Mutating a minibinder against an Encephalitozoon cuniculi peroxidase

Target, a probable phospholipid hydroperoxide glutathione peroxidase: MERGMESEAFYGLSARGWDGSEVSLGSFRGCVIMIANVASSCKFAESNYKSFAGLLDKFYRKGLRILLFPCNQYLGQESRPIEEIRGEVSKKYSDRFVVFDKVDVFGKGAHPVFRHLVNTKNGKGRLGNFIKWNFTKFLVDRKGCVVKRFGPSDIVKEDDENLLRSIEDGENGMQNS

Starting minibinder, 63 residues: SIEEILEELFYKMFKFAQKHGNEEMMEILMQINDDTSEEEFYKMMIELLKIMKKSPKFEEFFQ

Co-folded model of the target and the binder:
């Protein structure tokens, strides 16, 4: 998929926010975005949420946004009402997350956001592109193109090369008019 | 396609394990993800099938 087509497809997507509102991904144009399917009872939850909170502490003002999609498909590890999920994550880790209503991320009912992400050049997975577990993460650059997919135990560090490059591209004088 | 077959199988195994509270399958399923090596993945899928075949609920998997 060419970058221009990928970008337009990404920003043309929307998803329901935790509060029932329709959230356009186009509203994040120019941001660096990390998207993750999440489940609070998963063994990877604490390490990933702590990492996400730390990344927001450092990069929020530089345009990083983290979009959380609660998902109950992997052994029912996110069965609670969405208001409880959002409240806990906000209170325990960070109030800067963008939290969506619960979605499916694989199978026939997979949300269009995740169908898009797994079919991008850099969003492909190992042994099939489908989402295999909680806390699969996609880093999306300021032009809406996926630059990296991270597995559940693959904690994104503040010095990650793909993250830093994505943050810095919007801060130098190399942006096209 | 092989990817579509793997995805459907994966989905059905999660539903089966969750519905029947199969702890042995759950422990294996929790280890399968994008961090899993190709060799480990196939071994785990075979082990899951063996466990499912021993379940008294095995016929429900084909519904």
């Amino acid at each position: 998929m060419e970058r221009g087509m990928e970008s337009e497809a990404f920003y043309g997507l929307s998803a329901r926010g935790w509060d029932g509102s329709e959230v356009s991904l186009g509203s994040f144009r120019g941001c660096v975005i990390m998207i993750a399917n999440v489940a609070s009872s998963c063994k990877f939850a604490e390490s990933n949420y702590k990492s996400f909170a730390g990344l927001l502490d450092k990069f929020y003002r530089k345009g990083l946004r983290i979009l959380l999609f609660p998902c109950n498909q992997y052994l029912g590890q996110e069965s609670r009402p969405i208001e409880e999920i959002r409240g806990e994550v906000s209170k325990k880790y960070s109030d800067r997350f963008v939290v969506f209503d619960k979605v499916d991320v694989f199978g026939k009912g997979a949300h269009p956001v995740f169908r898009h992400l797994v079919n991008t050049k850099n969003g492909k997975g190992r042994l099939g592109n489908f989402i295999k577990w909680n806390f699969t993460k996609f880093l999306v650059d300021r032009k809406g193109c996926v630059v990296k997919r991270f597995g559940p135990s693959d904690i994104v560090k503040e010095d990650d090369e793909n993250l830093l490059r994505s943050i810095e591209d919007g801060e130098n004088g190399m942006q096209n008019s | 396609s092989i990817e579509e077959i793997l995805e459907e199988l994966f989905y059905k195994m999660f539903k089966f394990a969750q519905k029947h509270g199969n702890e042995e399958m759950m422990e294996i399923l929790m280890q399968i993800n994008d961090d899993t090596s190709e060799e480990e993945f196939y071994k785990m899928m075979i082990e899951l099938l063996k466990i499912m075949k021993k379940s008294p609920k095995f016929e429900e998997f084909f519904q």

The structures and outcomes here were all computed, and none was measured. The site was made mostly of target loops. The binder's first helix lay against target Tyr74, Leu75, Phe106 and the stretch from Gly128 to Trp133, and its second helix met Leu75 and Trp133. The binder loop that followed reached target Arg126, Lys132, Arg149 and Pro152, while the third helix rested on target Leu127.

1. The Q18V variant, modelled in complex with the target, seemed a stronger binder than the start and became the running best. In the first helix, Gln18 and Val18 both packed against target Leu75. A small nonpolar side chain probably suited that leucine better than an amide did.

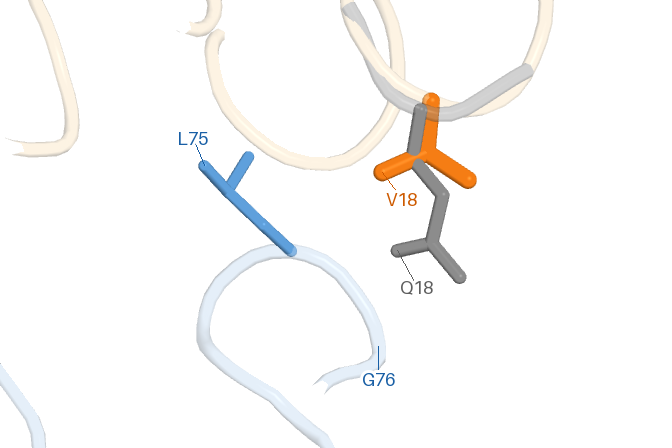
Q18V beside target Leu75 and Gly76, with the old side chain gray, the new one orange and target residues blue. Here and below, any dashes link polar atoms that lie close in one sampled model; the text follows the consensus of the predictions, so the two can differ.

2. Our model suggested that F10K severely hindered recognition of the target. Phe10, in the first helix, had nestled against target Phe106, Phe130 and Lys132, whereas the mutant could not be placed reliably. A positive charge was presumably unwelcome among aromatic rings and next to another lysine.

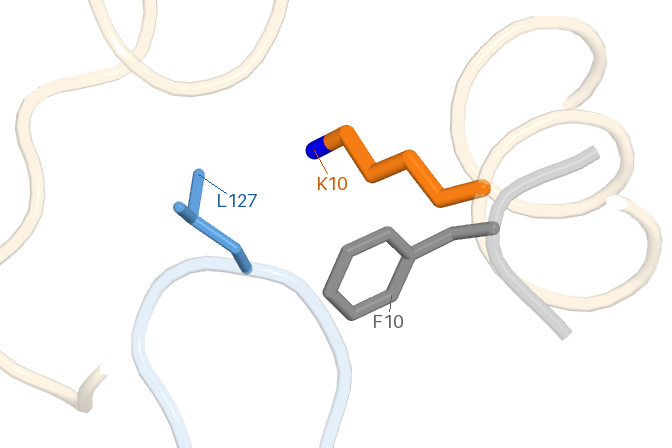
F10K near target Leu127, with the old binder overlaid on the new pose.

3. For D35E with S37P, expected binding was on par with the running best's, so neither loop mutation was kept. Like Asp35, Glu35 hydrogen-bonded to target Ser153 while sitting near the like-charged Asp154. Pro37 gave up serine's faint contact with target Arg126, and binder Thr36 lost its backbone hydrogen bond to that arginine, at no apparent net cost.

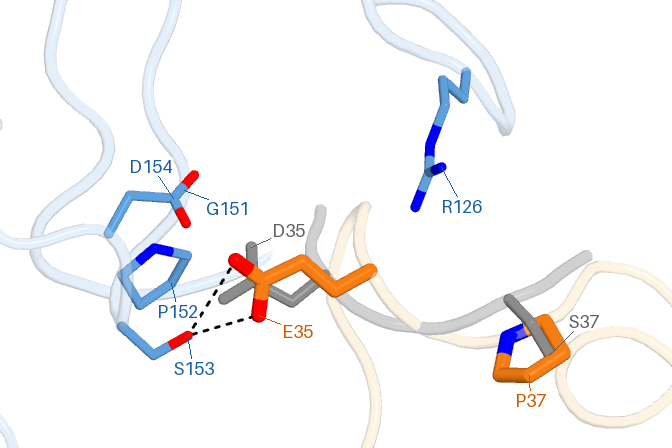
D35E and S37P with target Arg126, Ser153 and Asp154.

4. The F10Q variant was one to drop, predicted to bind far worse. Gln10 still touched target Phe130 but let go of Phe106 and Lys132. The binder shifted, and its Glu7 took over from Glu3 at target Gly128 and Asn129. Even an uncharged polar group seemed a poor match for this aromatic patch.

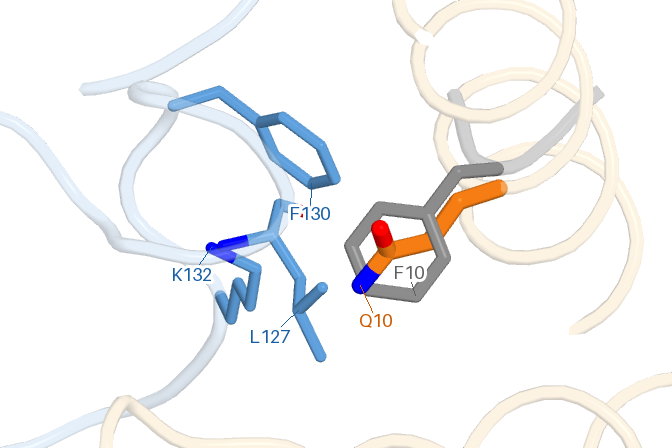
F10Q with target Leu127, Phe130 and Lys132, the old binder overlaid on the new pose.

5. Modelled with the target, D35M looked like a much weaker binder. No dependable pose emerged. Methionine cannot reproduce the carboxylate's hydrogen bond to target Ser153, which both Asp35 and Glu35 had made, so that bond may have mattered more than any repulsion from target Asp154.

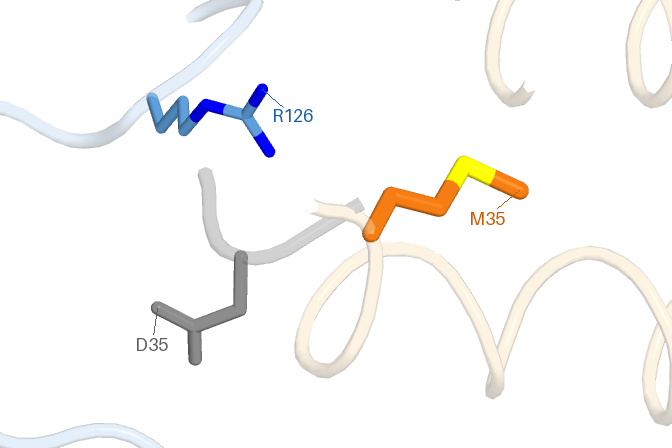
D35M near target Arg126, with the old binder overlaid on the new pose.

6. The model indicated that E3T greatly impaired recognition. Glu3, early in the first helix, had packed against target Gly128 and Asn129 and hydrogen-bonded to the latter's backbone. With Thr3, the binder's placement became uncertain. Perhaps this exposed stretch of target backbone preferred a carboxylate to a short, branched alcohol.

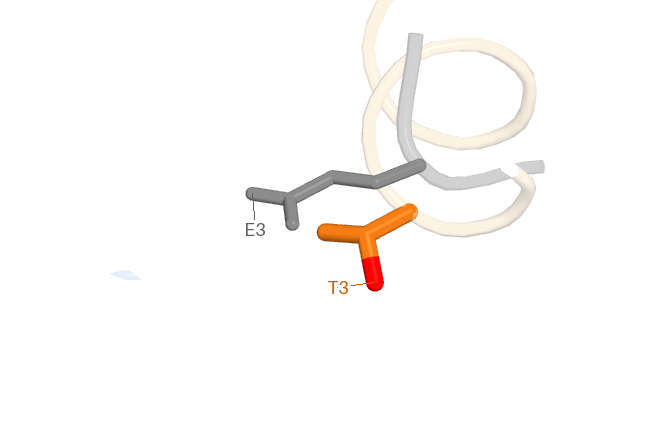
E3T, with the old binder overlaid on the new pose.

7. For E7V with F10M, binding was expected to be weaker than the running best's. Glu7 had made a hydrogen bond to the target's Gly107 backbone and a salt bridge to Arg115, neither possible for valine's side chain. In a shifted pose, both new residues leaned on target Leu127, and Met10 kept Phe130 but lost Phe106 and Lys132. Either mutation could have been responsible.

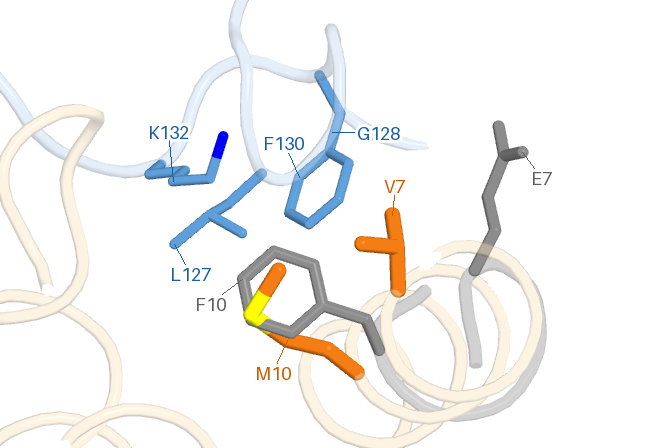
E7V and F10M with target Leu127, Gly128, Phe130 and Lys132, the old binder overlaid on the new pose.

8. The F14Q variant was a keeper, predicted to bind better, and became the running best. Phe14, in the first helix, had contacted target Tyr74, Leu75, Phe106 and Trp133. Gln14 retained the Tyr74 packing and hydrogen-bonded to the Leu75 backbone, which may have outweighed the lost aromatic surface. Elsewhere, binder Ile32 settled against target Lys132, while salt bridges from binder Glu7 to target Arg115 and binder Asp34 to target Lys132 disappeared.

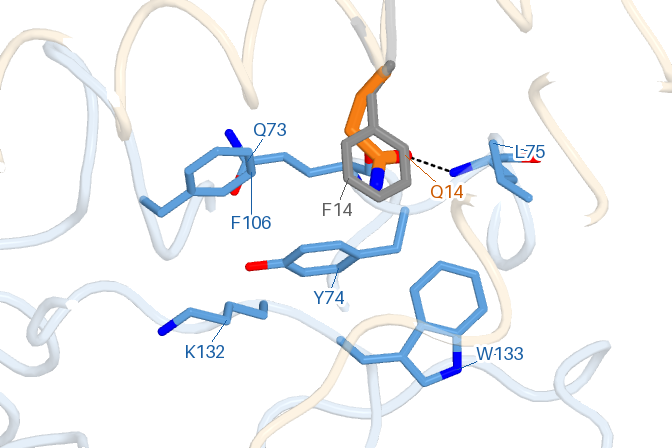
F14Q among target Tyr74, Leu75, Phe106 and Trp133.

9. In the modelled complex, M30V seemed no different as a binder and was set aside. Met30, in the second helix, had spanned target Leu75 and Trp133, while Val30 reached only the tryptophan. This position's contact with Leu75 appeared dispensable.

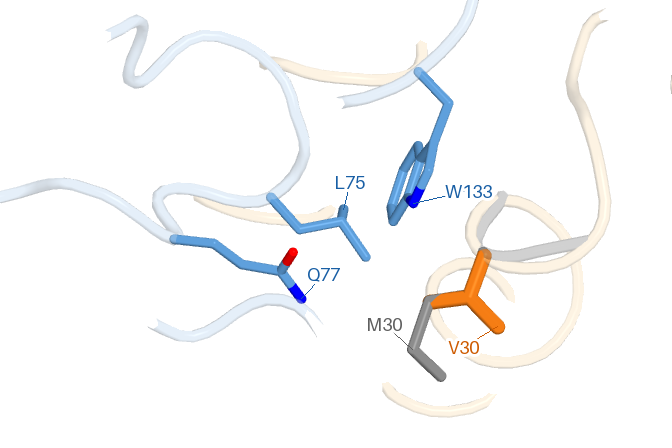
M30V with target Leu75, Gln77 and Trp133.

10. Our model suggested that E3D slightly enhanced recognition, making it the running best. The shorter Asp3 only grazed target Gly128, Asn129 and Phe130, without glutamate's hydrogen bond, but binder Glu7 regained its salt bridge to target Arg115. The local contacts did not explain the gain, though keeping the charge may have distinguished aspartate from threonine.

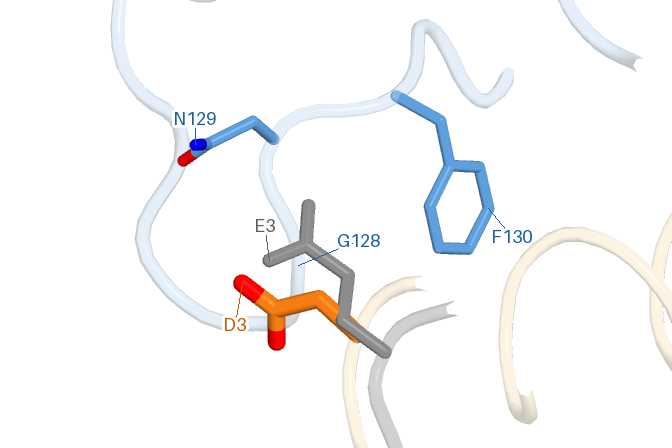
E3D beside target Gly128, Asn129 and Phe130.

11. For S37W, expected binding fell below the running best's. Ser37, in the binder loop, had brushed target Arg126 and Leu127, and Trp37 packed against Arg126. The added contact did not account for the decline; possibly the bulky ring strained the loop.

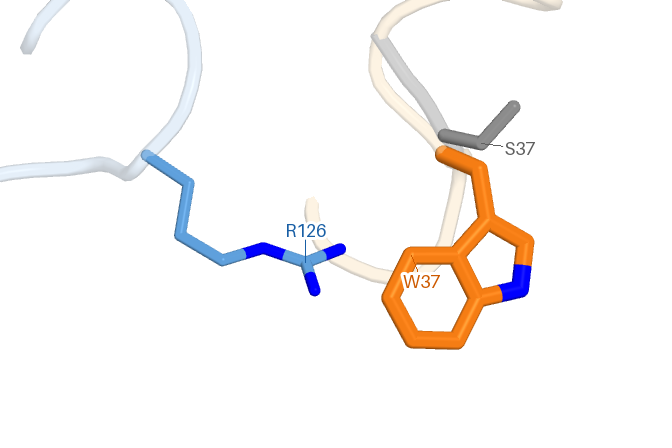
S37W next to target Arg126.

12. The M26L variant was dropped, with far worse predicted binding. Both side chains touched target Leu75 from the second helix. Among several changes elsewhere, binder Asp34 regained its salt bridge to target Lys132, but binder Leu6, Glu7 and Ile32 lost their respective contacts with target Phe130, Arg115 and Lys132. Branching may have disturbed a fit that flexible methionine allowed.

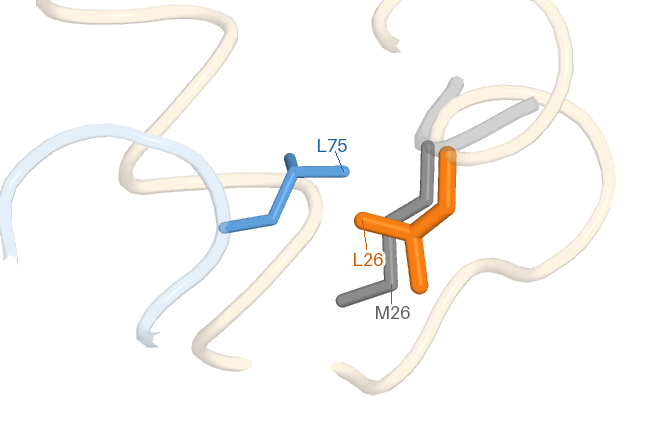
M26L against target Leu75.

13. The variant combining I32D and D34G, modelled with the target, seemed a far weaker binder. In the binder loop, Ile32 had lain against target Lys132, while Asp34 had paired with target Arg149 and touched Gly151. The mutant had no trustworthy pose. Lost packing, a lost salt bridge or glycine's flexibility could each have contributed.

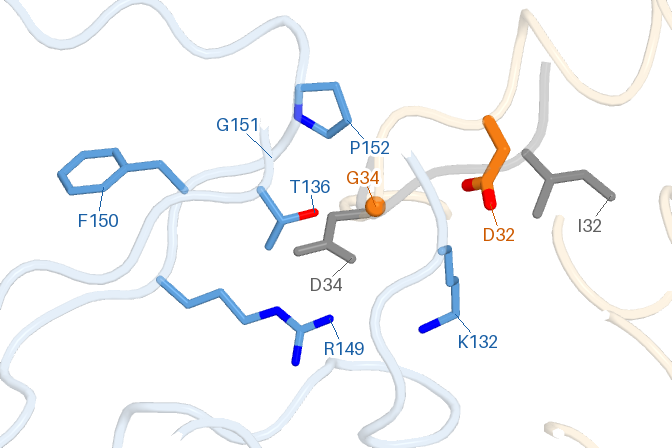
I32D and D34G with target Lys132, Arg149, Gly151 and Pro152.

14. The model suggested that I32W with D34S sharply hindered recognition. Again the binder could not be positioned with confidence. Serine could not replace the charge facing target Arg149, and tryptophan may have been too large beside target Lys132. Both paired variants removed Asp34, but neither isolated its role.

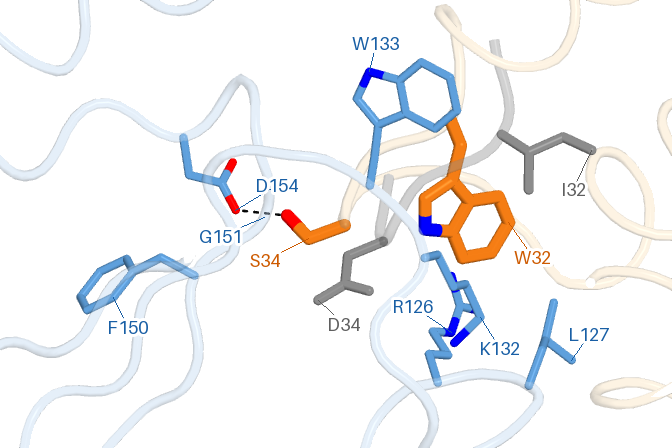
I32W and D34S with target Arg126, Lys132, Trp133 and Gly151.

15. For M26V, binding was expected to be weaker than the running best's. Val26 still met target Leu75, yet binder Leu6 and Glu7 again parted from target Phe130 and Arg115, respectively. The penalty was smaller than leucine's, but both results pointed to a preference for an unbranched chain.

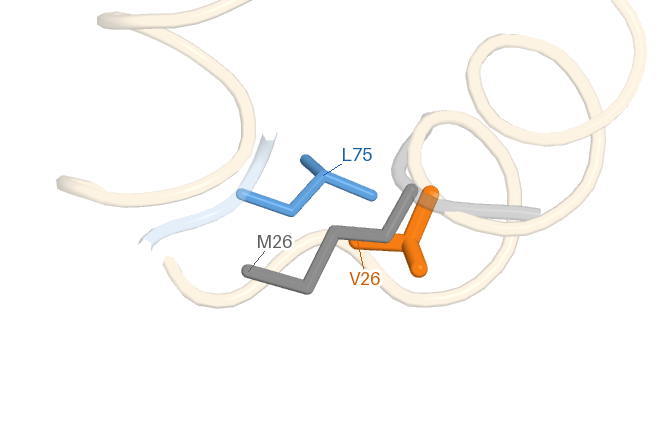
M26V against target Leu75.

16. The variant with Q14H and M30S was a keeper, computed to bind better, and became the running best. His14 traded glutamine's hydrogen bond for packing across target Tyr74, Leu75 and Trp133. Ser30 kept Trp133 but not Leu75, and binder Tyr11 gained contact with target Gly107. A polar ring plausibly suited this mix of aromatic side chains and exposed backbone, although neither mutation could be credited alone.

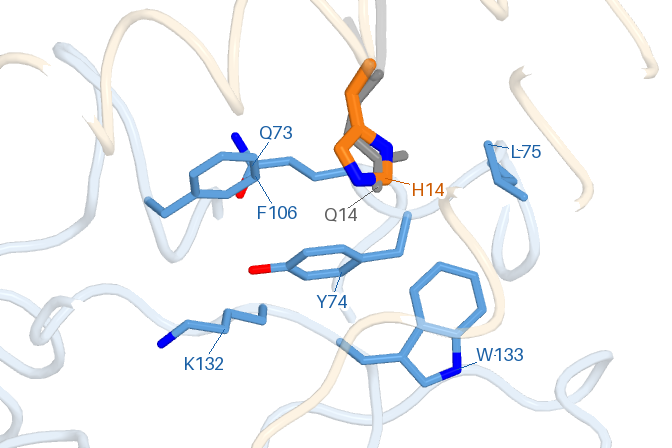
Q14H among target Tyr74, Leu75, Phe106 and Trp133.

17. Modelled in the complex, V18M seemed about as good a binder, so Val18 stayed. Met18 also packed against target Leu75, though binder Ile32 and Phe41 lost touch with target Lys132, and binder Asn33 with target Trp133. Either nonpolar side chain apparently served here.

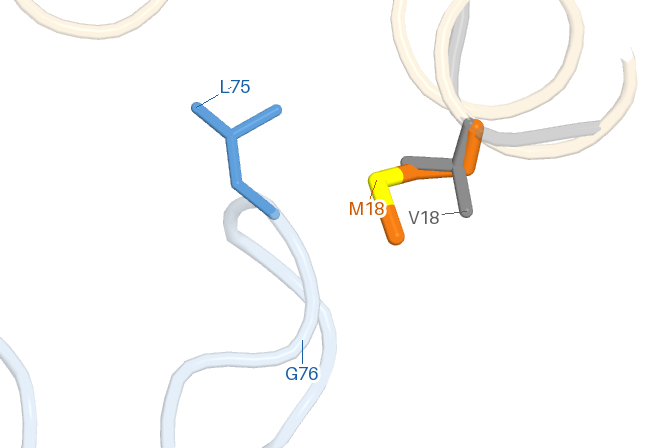
V18M beside target Leu75 and Gly76.

18. Our model suggested that F10L left recognition about unchanged, and Phe10 was retained. Leu10 held on to target Phe106 while losing Phe130 and Lys132, and binder His14 gained a hydrogen bond to the target's Leu75 backbone. Since Gln10 and Met10 had both lost Phe106, nonpolar contact with that ring may have been this position's main job.

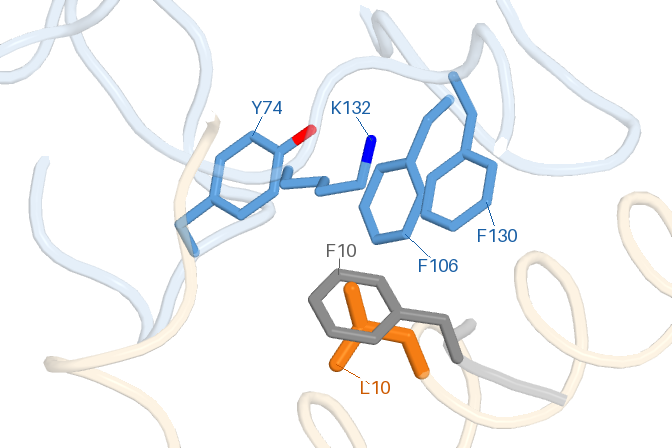
F10L with target Tyr74, Phe106, Phe130 and Lys132.

The best design overall came from variant 16 and differed from the start by E3D, F14H, Q18V and M30S. It had a confidently modelled interface and was predicted to bind far better than the start.

Its sequence: SIDEILEELFYKMHKFAVKHGNEEMMEILSQINDDTSEEEFYKMMIELLKIMKKSPKFEEFFQ

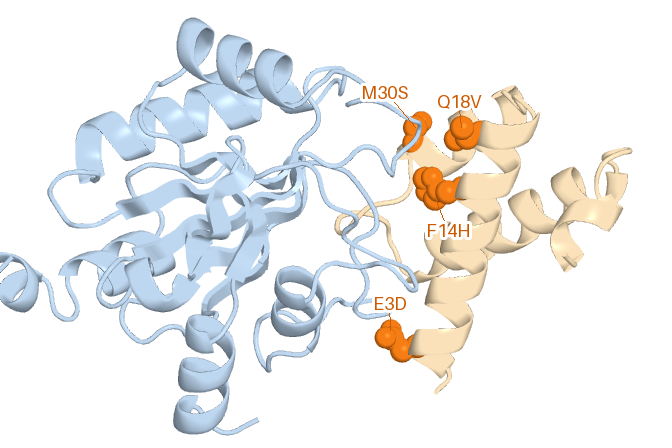
The final complex, with the target pale blue, the binder pale orange and side chains that differ from the start as orange spheres.

For this target, the predictions favored acidic residues early in the binder's first helix: in the final model, Asp3 hydrogen-bonded to the target's Asn129 backbone, and Glu7 engaged target Gly107 and Arg115. They preferred phenylalanine or leucine at binder position 10, against target Phe106. Around target Leu75, they favored valine or methionine at binder position 18, methionine at 26, and a polar residue at 14, with histidine doing best alongside Ser30. Position 30 tolerated smaller side chains that still reached target Trp133.

In the binder loop, the predictions favored keeping Ile32 and Asp34 together, facing target Lys132 and Arg149, and a carboxylate at 35 for target Ser153. They argued against lysine or glutamine at binder position 10, threonine at 3, leucine or valine at 26, methionine at 35 and tryptophan at 37.